# A nanobody against a TACK-group nucleotidyltransferase domain

The starting design is a nanobody that lays its CDR3 loop and part of its framework across a helix of the target, with the loop reaching over to a neighboring strand. The target is a nucleotidyltransferase domain-containing protein from the TACK group of archaea. Nothing here is measured: every structure and every effect on binding is a computed prediction.

Target sequence: MDKHIIMDALERRKIHDNLGSYLEKIKMLILKVDPKAEIYLFGSVAEKKHTYSSDVDILVVTKENKLKILNELVKEEFTNFFEIHIKKPEEIGWYKKMAKLIRIF

Starting nanobody: EVQLVESGGGQVETGGSLRLSCQASGSDFSTYNMAWFRQRPGKEREFVATIFSADLLTTYGSSVKGRFTISRDNAKSTVYLQMNSLKPEDTAVYYCYAFQVFEDSWGQGTQVTVSS

This is the structural model for those sequences.
């Protein structure tokens, strides 16, 4: 097995085993840009169907420029293991209809 | 549920220092991440500093890094903001913020005024 694949698998396991702490860090990275942002879990983690290979899906609802949020997130390498969707309030209709959203903020 | 009360605000000259305190009650303070935000006149509330409960990692907003220091004393259920080299643009209402994944709480704020 490739050492890069093993290290990625170990990092994904660390994130899933300590998910609360990582979500708190993501919450603060986003709130640094927009204290009014709403942040949700969705996807396989929210539906309790995830594996250690699953990405953790995050929905960020903000009126701020998406690039400002992305610039904060890229400062932390662990965010690469999260699938982060950044949407304006008017863009979330499909998420509300099609996904189980668990608010983390 | 955690309740937060800020103190230590006031008026200070440019270049001066202030230390803000935020007393927490009603929950196990040691499990909460703590932060300071501020709202400058005519502006949106903005991030100042955070200290995480688990690893005591601190982060700062770019405009205050190097001048402000956040710290906590879990035995006293208190978070502090040491503000040095104050500038007129630091004039704001400063808010204490406590959070976990699914819970957060804001203080009522304390006014800091920096005169030129």
């Amino acid at each position: 097995m490739d050492k890069h694949i093993i290290m990625d698998a170990l990092e994904r396991r660390k994130i899933h085993d300590n998910l609360g702490s990582y979500l708190e860090k993501i919450k603060m990275l986003i709130l640094k840009v927009d204290p009014k942002a709403e942040i949700y879990l969705f996807g396989s983690v929210a539906e309790k169907k995830h594996t250690y290979s699953s990405d953790v899906d995050i929905l960020v609802v903000t009126k701020e420029n998406k690039l400002k949020i992305l610039n904060e997130l890229v400062k932390e390498e662990f965010t690469n293991f999260f699938e982060i969707h950044i949407k304006k309030p008017e863009e979330i209709g499909w998420y509300k209809k099609m996904a189980k959203l668990i608010r983390i903020f | 549920e955690v309740q937060l009360v800020e103190s230590g605000g006031g008026q200070v000259e440019t270049g001066g220092s202030l230390r803000l305190s935020c007393q927490a009650s009603g929950s196990d303070f040691s499990t909460y991440n703590m932060a300071w935000f501020r709202q400058r006149p005519g502006k949106e509330r903005e991030f100042v500093a955070t200290i995480f409960s688990a690893d005591l990692l601190t982060t700062y907003g770019s405009s205050v890094k190097g001048r402000f220091t956040i710290s906590r004393d879990n035995a006293k259920s208190t978070v502090y903001l040491q503000m040095n080299s104050l500038k007129p643009e630091d004039t704001a209402v400063y808010y204490c913020y406590a959070f976990q994944v699914f819970e957060d709480s804001w203080g009522q704020g304390t006014q800091v005024t920096v005169s030129s």

Residues are numbered sequentially along each chain, without an antibody numbering scheme.

The target's Met28 sits in the middle of the interface, surrounded by the binder's Phe37, Phe47, Thr50, Phe52, Tyr97 and Phe99. Further along CDR3, Val101 lies between helix and strand, while Phe102 and Asp104 rest on the strand. Polar contacts complete the site: binder Asn33 hydrogen-bonds to target Glu24, and binder Glu44 and Asp55 form salt bridges with target Lys36 and Lys25, respectively.

Each candidate makes changes to the working design, meaning the best binder so far.

## CDR3 along the helix and strand

The first candidate combines Phe99→Asn and Glu103→Ser. Phe99 lies against target Glu24, Lys27 and Met28, whereas Glu103 only grazes Lys27. The predicted result for binding is a large loss relative to the working design. The variant has no reliable placement on the target. A small amide probably cannot cover the helix as a phenyl ring does, although the serine may contribute too.

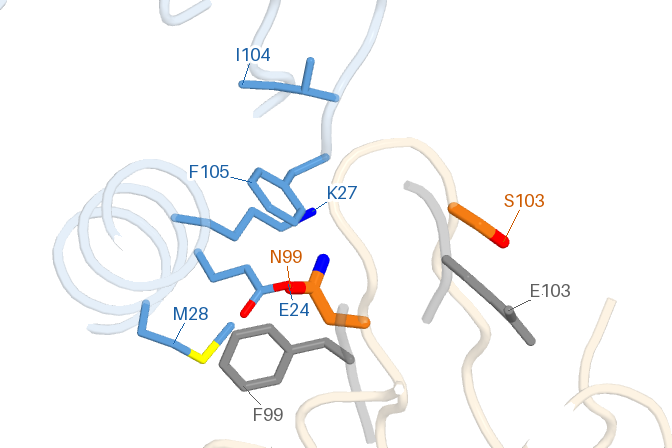
Phe99→Asn and Glu103→Ser near target Glu24, Lys27 and Met28, with old side chains in gray, new ones in orange and target residues in blue. Dashes in these pictures mark polar contacts in a single prediction; the text goes by what most predictions agree on, which may be fewer bonds.

Next come Asp55→Asn in CDR2 and Val101→Thr. Asp55 pairs with target Lys25, and Val101 touches target Gly20, Leu23, Glu24 and Ile104, with a backbone hydrogen bond to Glu24. Incorporating these changes is predicted to reduce affinity sharply. No convincing complex emerges. Both substitutions roughly preserve shape, which points to chemistry: a lost charge, a hydroxyl in a greasy spot, or both.

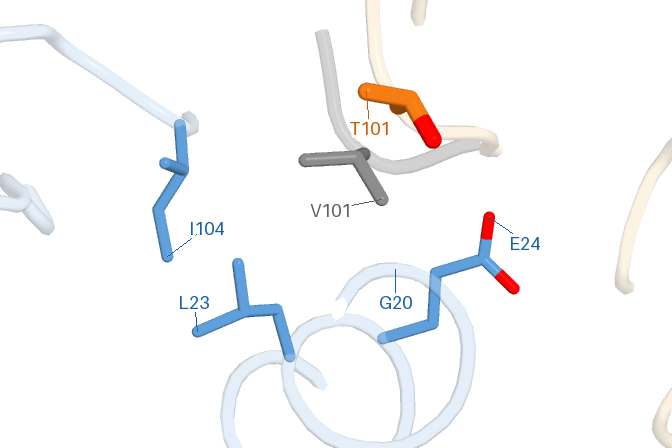
Val101→Thr, laid onto the earlier design's pose, with target Gly20, Leu23, Glu24 and Ile104.

Asn33→Ile and Val101→Ile replace the CDR1 hydrogen-bond partner of target Glu24 and the valine beside target Leu23 and Ile104. There is reason to expect that the pair makes binding much weaker. How the variant would sit is unclear. Isoleucine's side chain cannot supply the hydrogen bond at position 33, and its extra bulk may fit awkwardly at 101.

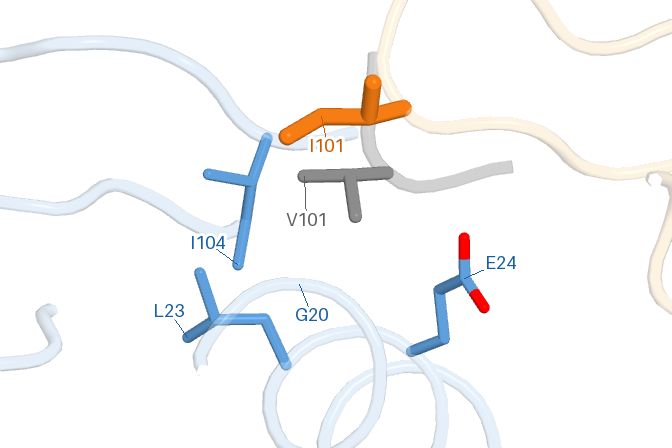
Val101→Ile, overlaid on the earlier pose, among target Gly20, Leu23, Glu24 and Ile104.

Ala35→Thr alters a CDR1 residue that just brushes target Met28, and Phe102→Ile replaces the ring resting on target Ile104. Relative to the working design, the modelled association weakens greatly. With no dependable structure, the cause stays open: threonine could crowd the methionine, or isoleucine could cover the strand less well.

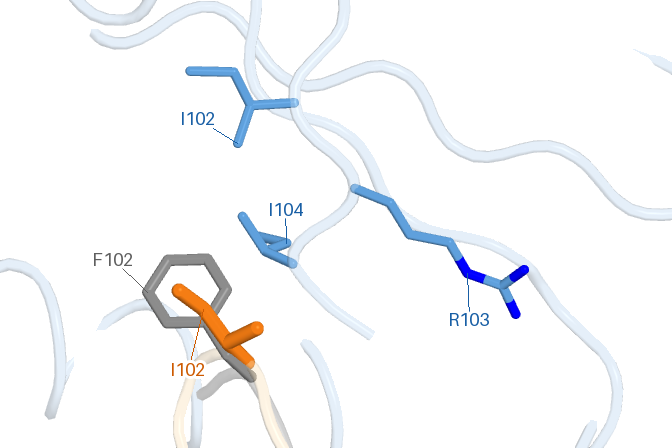
The binder's Phe102→Ile beside the target's Ile102, Arg103 and Ile104.

Gln100→Glu and Val101→Ser change neighbors in CDR3. Gln100 makes a backbone hydrogen bond to target Lys27, and Val101 nestles against target Leu23 and Ile104. If we introduce both, we can expect far looser binding. The binder finds no well-defined position. Serine is plausibly too small and polar for this patch, and an acid near the lysine is not enough to rescue the pair.

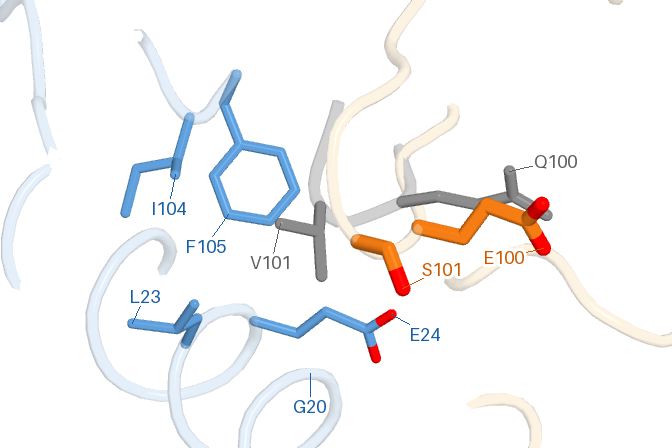
Val101→Ser and Gln100→Glu with target Gly20, Leu23, Glu24, Ile104 and Phe105.

## Around the target's Lys27

Tyr97→Leu and Glu103→Gln sit on opposite sides of CDR3. Tyr97 leans on target Met28 and Leu31, while Glu103 makes only glancing contact with target Lys27. For binding, the computed result is a large gain over the working design.

Leu97 hardly reaches Met28 and Leu31, and Gln103 remains at the fringe of Lys27. The new interaction appears elsewhere, as a salt bridge from binder Asp104 to target Lys27. A smaller residue at 97 may give the lysine room to reach the aspartate, or removing the adjacent negative charge may favor the pairing. Neither change is tested alone, and both enter the working design.

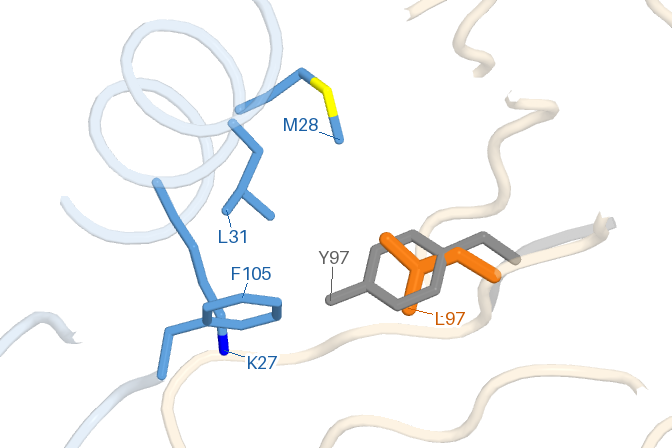
Tyr97→Leu with target Lys27, Met28, Leu31 and Phe105.

Phe99→Asp and Phe102→Leu remove two rings. Phe99 covers target Glu24, Lys27 and Met28, and Phe102 now touches both Ile102 and Ile104 of the target. Incorporating the pair is expected to cut affinity severely. No trustworthy arrangement results. Aspartate probably sacrifices nonpolar packing while bringing a like charge close to Glu24, and leucine may be a poor stand-in on the strand.

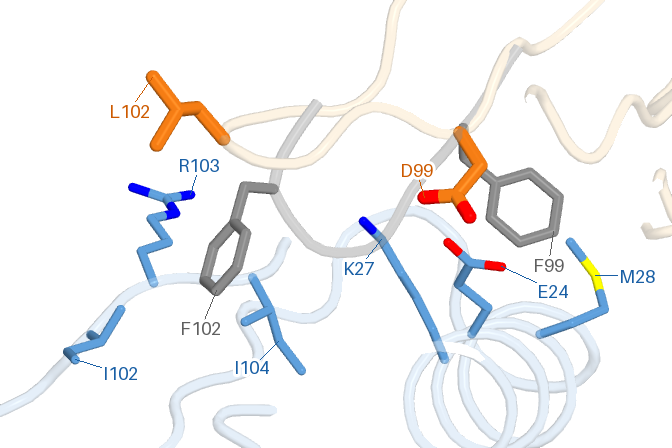
Phe99→Asp and Phe102→Leu, placed on the earlier pose, with target Glu24, Lys27, Met28, Ile102 and Ile104.

Gln100→Asp comes with Val101→Asn. Both old residues now make backbone hydrogen bonds to target Lys27, and the valine keeps its contacts between helix and strand. There is reason to expect much weaker binding. The geometry is too uncertain to read, but asparagine, like serine and threonine, would put a polar group against target Leu23 and Ile104.

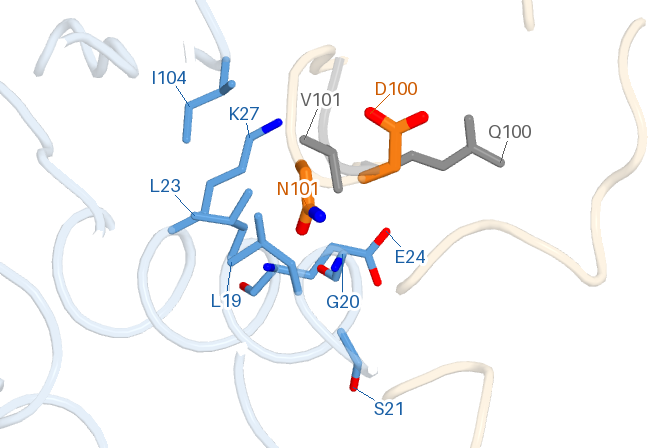
Val101→Asn and Gln100→Asp, set onto the earlier pose, with target Gly20, Leu23, Glu24, Lys27 and Ile104.

## CDR2 and the tip of CDR3

Thr50→Trp and Asp55→Tyr put large aromatics in CDR2, where Thr50 touches target Met28 and Asp55 pairs with target Lys25. Compared with the working design, the predicted association is far weaker. The variant settles into no clear binding mode. Tryptophan may be too big for the cluster around Met28, and tyrosine cannot keep the salt bridge.

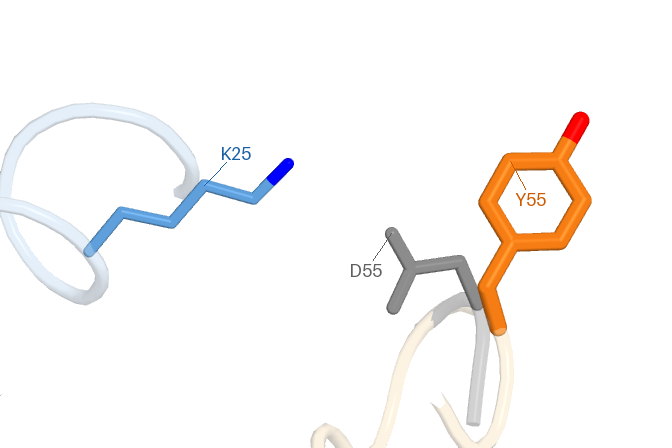
Asp55→Tyr, superimposed on the earlier pose, beside target Lys25.

Phe52→Tyr and Asp55→Leu alter two partners of target Lys25, with Phe52 also lying against target Met28. If we introduce them, the prediction is looser binding. The nanobody adopts a different pose, in which Tyr52 rests on target Ile102 and Ile104 and hydrogen-bonds to the backbone of target Arg103, while Leu55 meets target Lys48. This suggests that the original CDR2 contacts help to orient the binder on the helix.

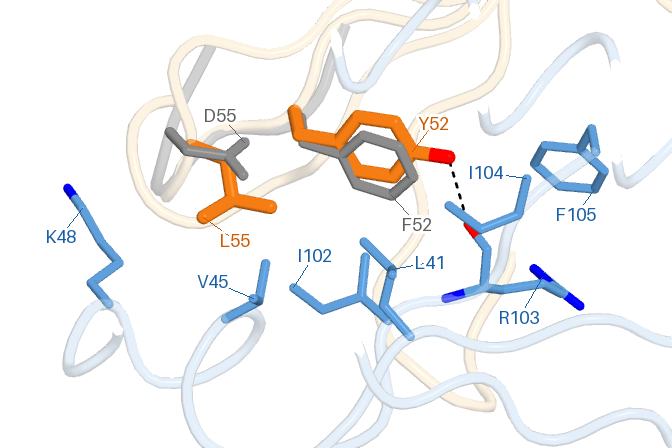
Phe52→Tyr and Asp55→Leu, with the old binder laid onto the new pose, near target Lys48, Ile102, Arg103 and Ile104.

Leu56→Gly removes a CDR2 side chain with no lasting target contact, and Val101→Leu lengthens the one touching target Gly20, Leu23, Glu24 and Ile104. The predicted effect on binding is a gain over the working design.

Leu101 packs against Leu23 and Ile104 and keeps the backbone hydrogen bonds to target Glu24 and Lys27, but gives up the packing on Gly20 and Glu24. Leucine branches one carbon further from the backbone than valine or isoleucine, which may suit the nonpolar space between helix and strand. Gly56 could also help indirectly, by letting CDR2 relax. Both changes are carried forward.

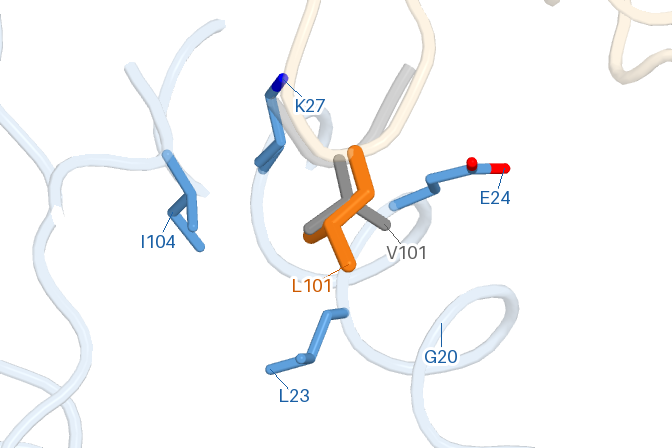
Val101→Leu with target Gly20, Leu23, Glu24, Lys27 and Ile104.

## From the helix face to the strand

Phe99→Arg and Gln100→Arg replace the ring over target Glu24, Lys27 and Met28 and its neighbor, which bonds to Lys27 through the backbone. Incorporating the arginines is predicted to reduce affinity greatly. No credible docking is found. Although Glu24 offers an opposite charge, repulsion from the helix's lysines and the loss of the ring may well outweigh it.

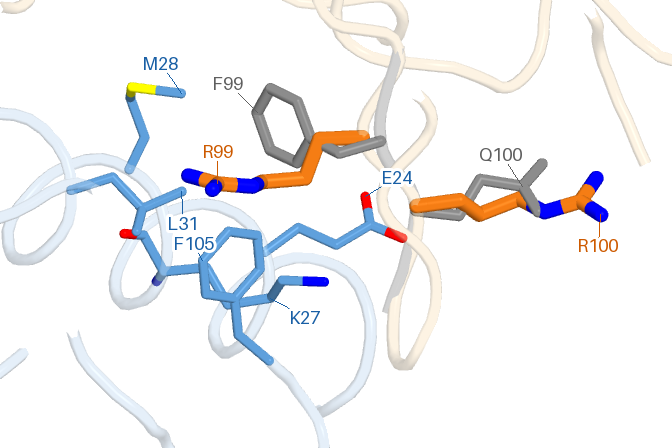
Phe99→Arg and Gln100→Arg, laid onto the earlier pose, with target Glu24, Lys27, Met28, Leu31 and Phe105.

Phe52→Tyr and Phe102→Trp keep both positions aromatic. Phe52 sits against target Lys25 and Met28, and Phe102 against target Ile104. There is reason to expect that the pair makes binding weaker. Tyr52 keeps the same partners, and Trp102 reaches target Ile102 as well as Ile104, so the contacts do not explain the loss.

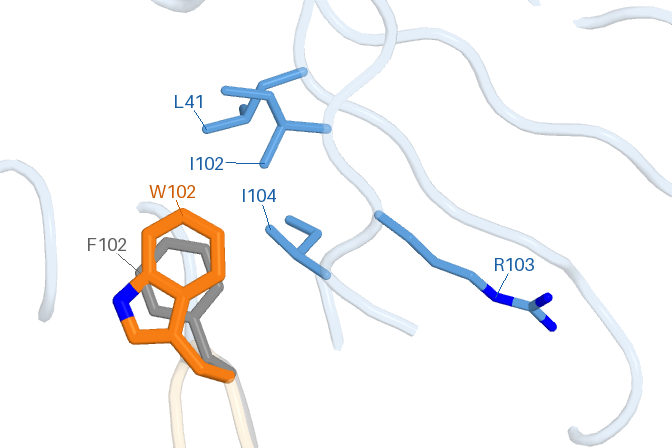
The binder's Phe102→Trp with target Leu41, Ile102, Arg103 and Ile104.

Leu101→Pro and Asp104→Val change two residues that span helix and strand. Leu101 touches target Leu23 and Ile104 and makes backbone hydrogen bonds to the helix, while Asp104 pairs with target Lys27 and rests on target Phe105. Relative to the working design, the computed association weakens drastically. The binder's placement becomes uncertain. Proline lacks a backbone NH and may distort the loop, and valine cannot form the salt bridge.

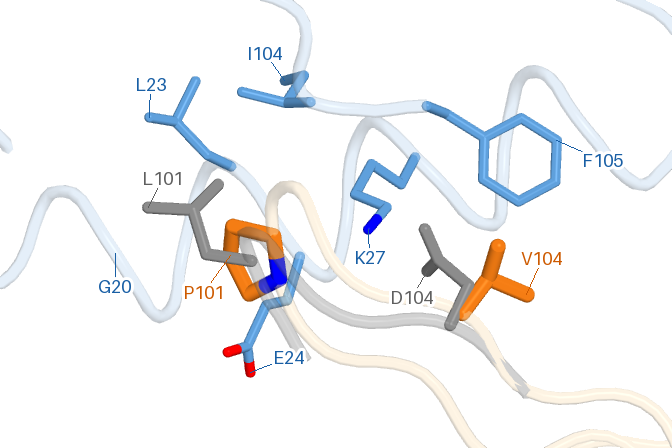
Leu101→Pro and Asp104→Val, overlaid on the earlier pose, with target Leu23, Glu24, Lys27, Ile104 and Phe105.

## The target's Met28 and its neighbors

Thr50→Ile and Leu97→Phe add nonpolar bulk. Thr50 contacts target Met28, and Leu97 only skims that residue and target Leu31. If we introduce these changes, we can expect looser binding. Ile50 still touches Met28, and Phe97 lies against target Leu31 and Phe105. Those contacts show no obvious defect, though the result fits the idea that a ring at 97 suits this site less well than leucine.

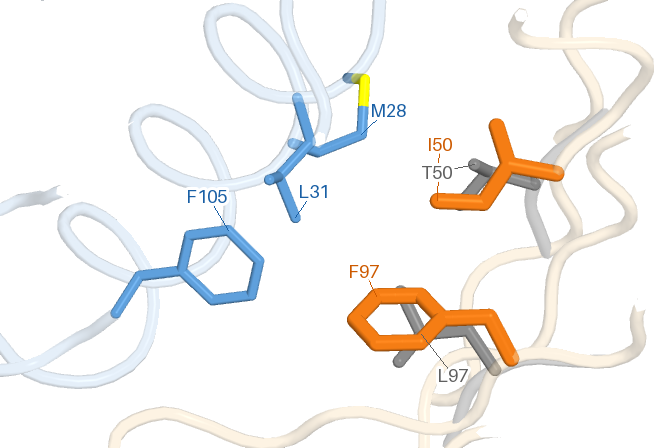
Leu97→Phe and Thr50→Ile with target Met28, Leu31 and Phe105.

Phe99→Arg appears again, now with Leu101→Phe. The old residues cover target Glu24, Lys27 and Met28, and target Leu23 and Ile104, respectively. The modelled result is a large loss of binding relative to the working design. There is no reliable pose to inspect. Arginine may be a poor replacement on the helix, and phenylalanine may overfill the space that leucine occupies.

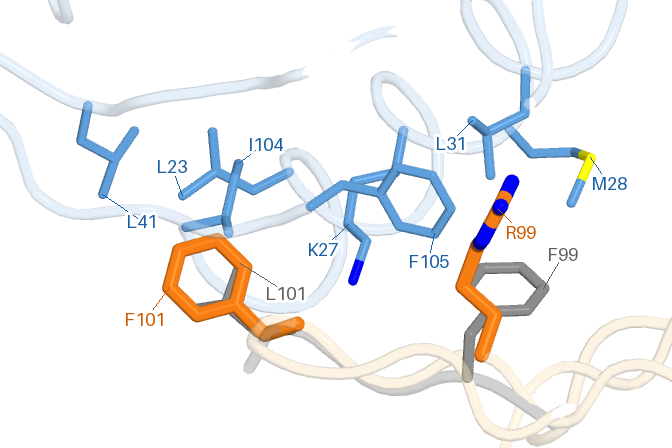
Leu101→Phe and Phe99→Arg, placed on the earlier pose, with target Leu23, Lys27, Met28 and Ile104.

Phe99→Tyr with Leu101→Phe acts on the same contacts, but adds only a hydroxyl to the ring over the helix. Incorporating this pair is predicted to lower affinity steeply. Again the complex is poorly defined. Keeping an aromatic at 99 is therefore not sufficient: the shared Phe101 could be too bulky, or position 99 may not tolerate even one polar group.

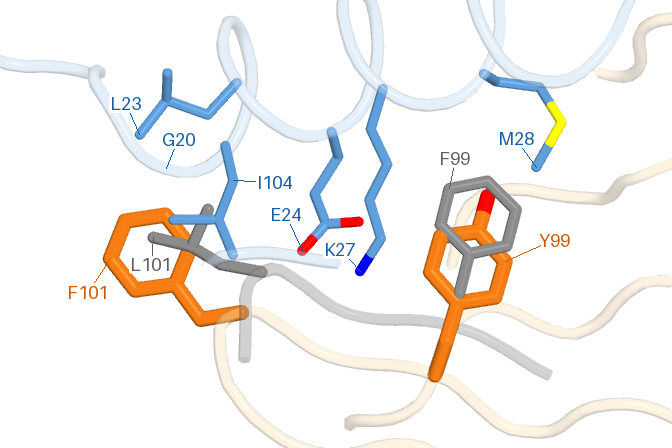
Leu101→Phe and Phe99→Tyr with target Leu23, Glu24, Lys27, Met28 and Ile104.

Leu97→Tyr restores the starting residue where leucine lightly touches target Met28 and Leu31, and Gln100→His changes a backbone partner of target Lys27. There is reason to expect that together they make binding much weaker.

Tyr97 packs against Lys27 and Leu31 and hydrogen-bonds to the lysine, while His100 merely brushes target Glu24 and Phe105. The backbone bonds from binder positions 100 and 101 to Lys27 disappear. Binder Phe37 also loses target Met28, and binder Glu44 loses its salt bridge to target Lys36. Tyrosine may draw Lys27 away from the loop backbone, though histidine could share responsibility.

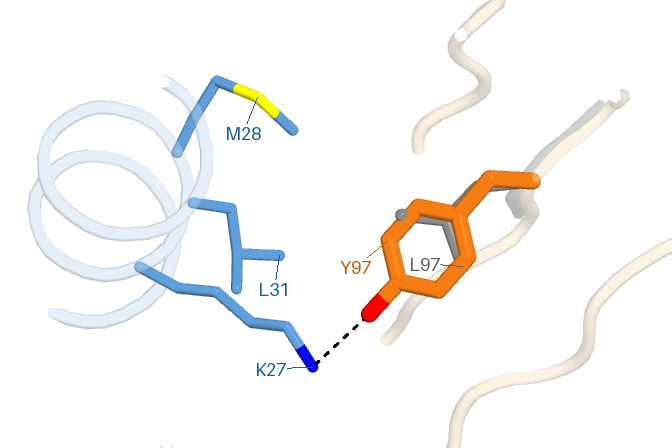
Leu97→Tyr with target Lys27, Met28 and Leu31.

## The whole interface

The best design overall carries Leu56→Gly, Tyr97→Leu, Val101→Leu and Glu103→Gln. It is predicted to bind far better than the starting nanobody, with moderate confidence in the modelled interface.

Final sequence: EVQLVESGGGQVETGGSLRLSCQASGSDFSTYNMAWFRQRPGKEREFVATIFSADGLTTYGSSVKGRFTISRDNAKSTVYLQMNSLKPEDTAVYYCLAFQLFQDSWGQGTQVTVSS

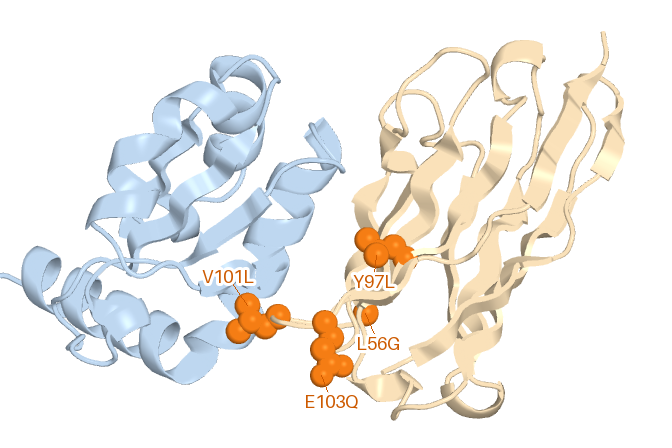
The final complex, with the target in pale blue, the binder in pale orange and side chains that differ from the start as orange spheres.

The predictions favor a binder that surrounds the target's Met28 with Phe37, Phe47, Phe52 and Phe99, plus a compact Thr50. They favor leucine at binder position 101, against target Leu23 and Ile104, with Phe102 beside it on the strand. At binder position 97, leucine is favored over a ring despite touching the target less. It comes with a neutral Gln103, just as Leu101 comes with Gly56. Because all the changes are paired, these preferences for single positions remain inferences.

Among polar contacts, target Lys27 is the hub, held by backbone hydrogen bonds from binder positions 100 and 101 and a salt bridge from binder Asp104. The favored designs also keep the binder's Gln100, its Asn33 facing target Glu24, and its acids at 44 and 55 facing target Lys36 and Lys25.

The predictions argue against polar or charged replacements for the binder's Phe99, against polar residues, proline or phenylalanine at 101, and against giving up the salt bridges. Even isoleucine at 101 and tyrosine at 52 appear only in candidates predicted to bind worse, so a similar side chain is no guarantee of a similar fit on this target.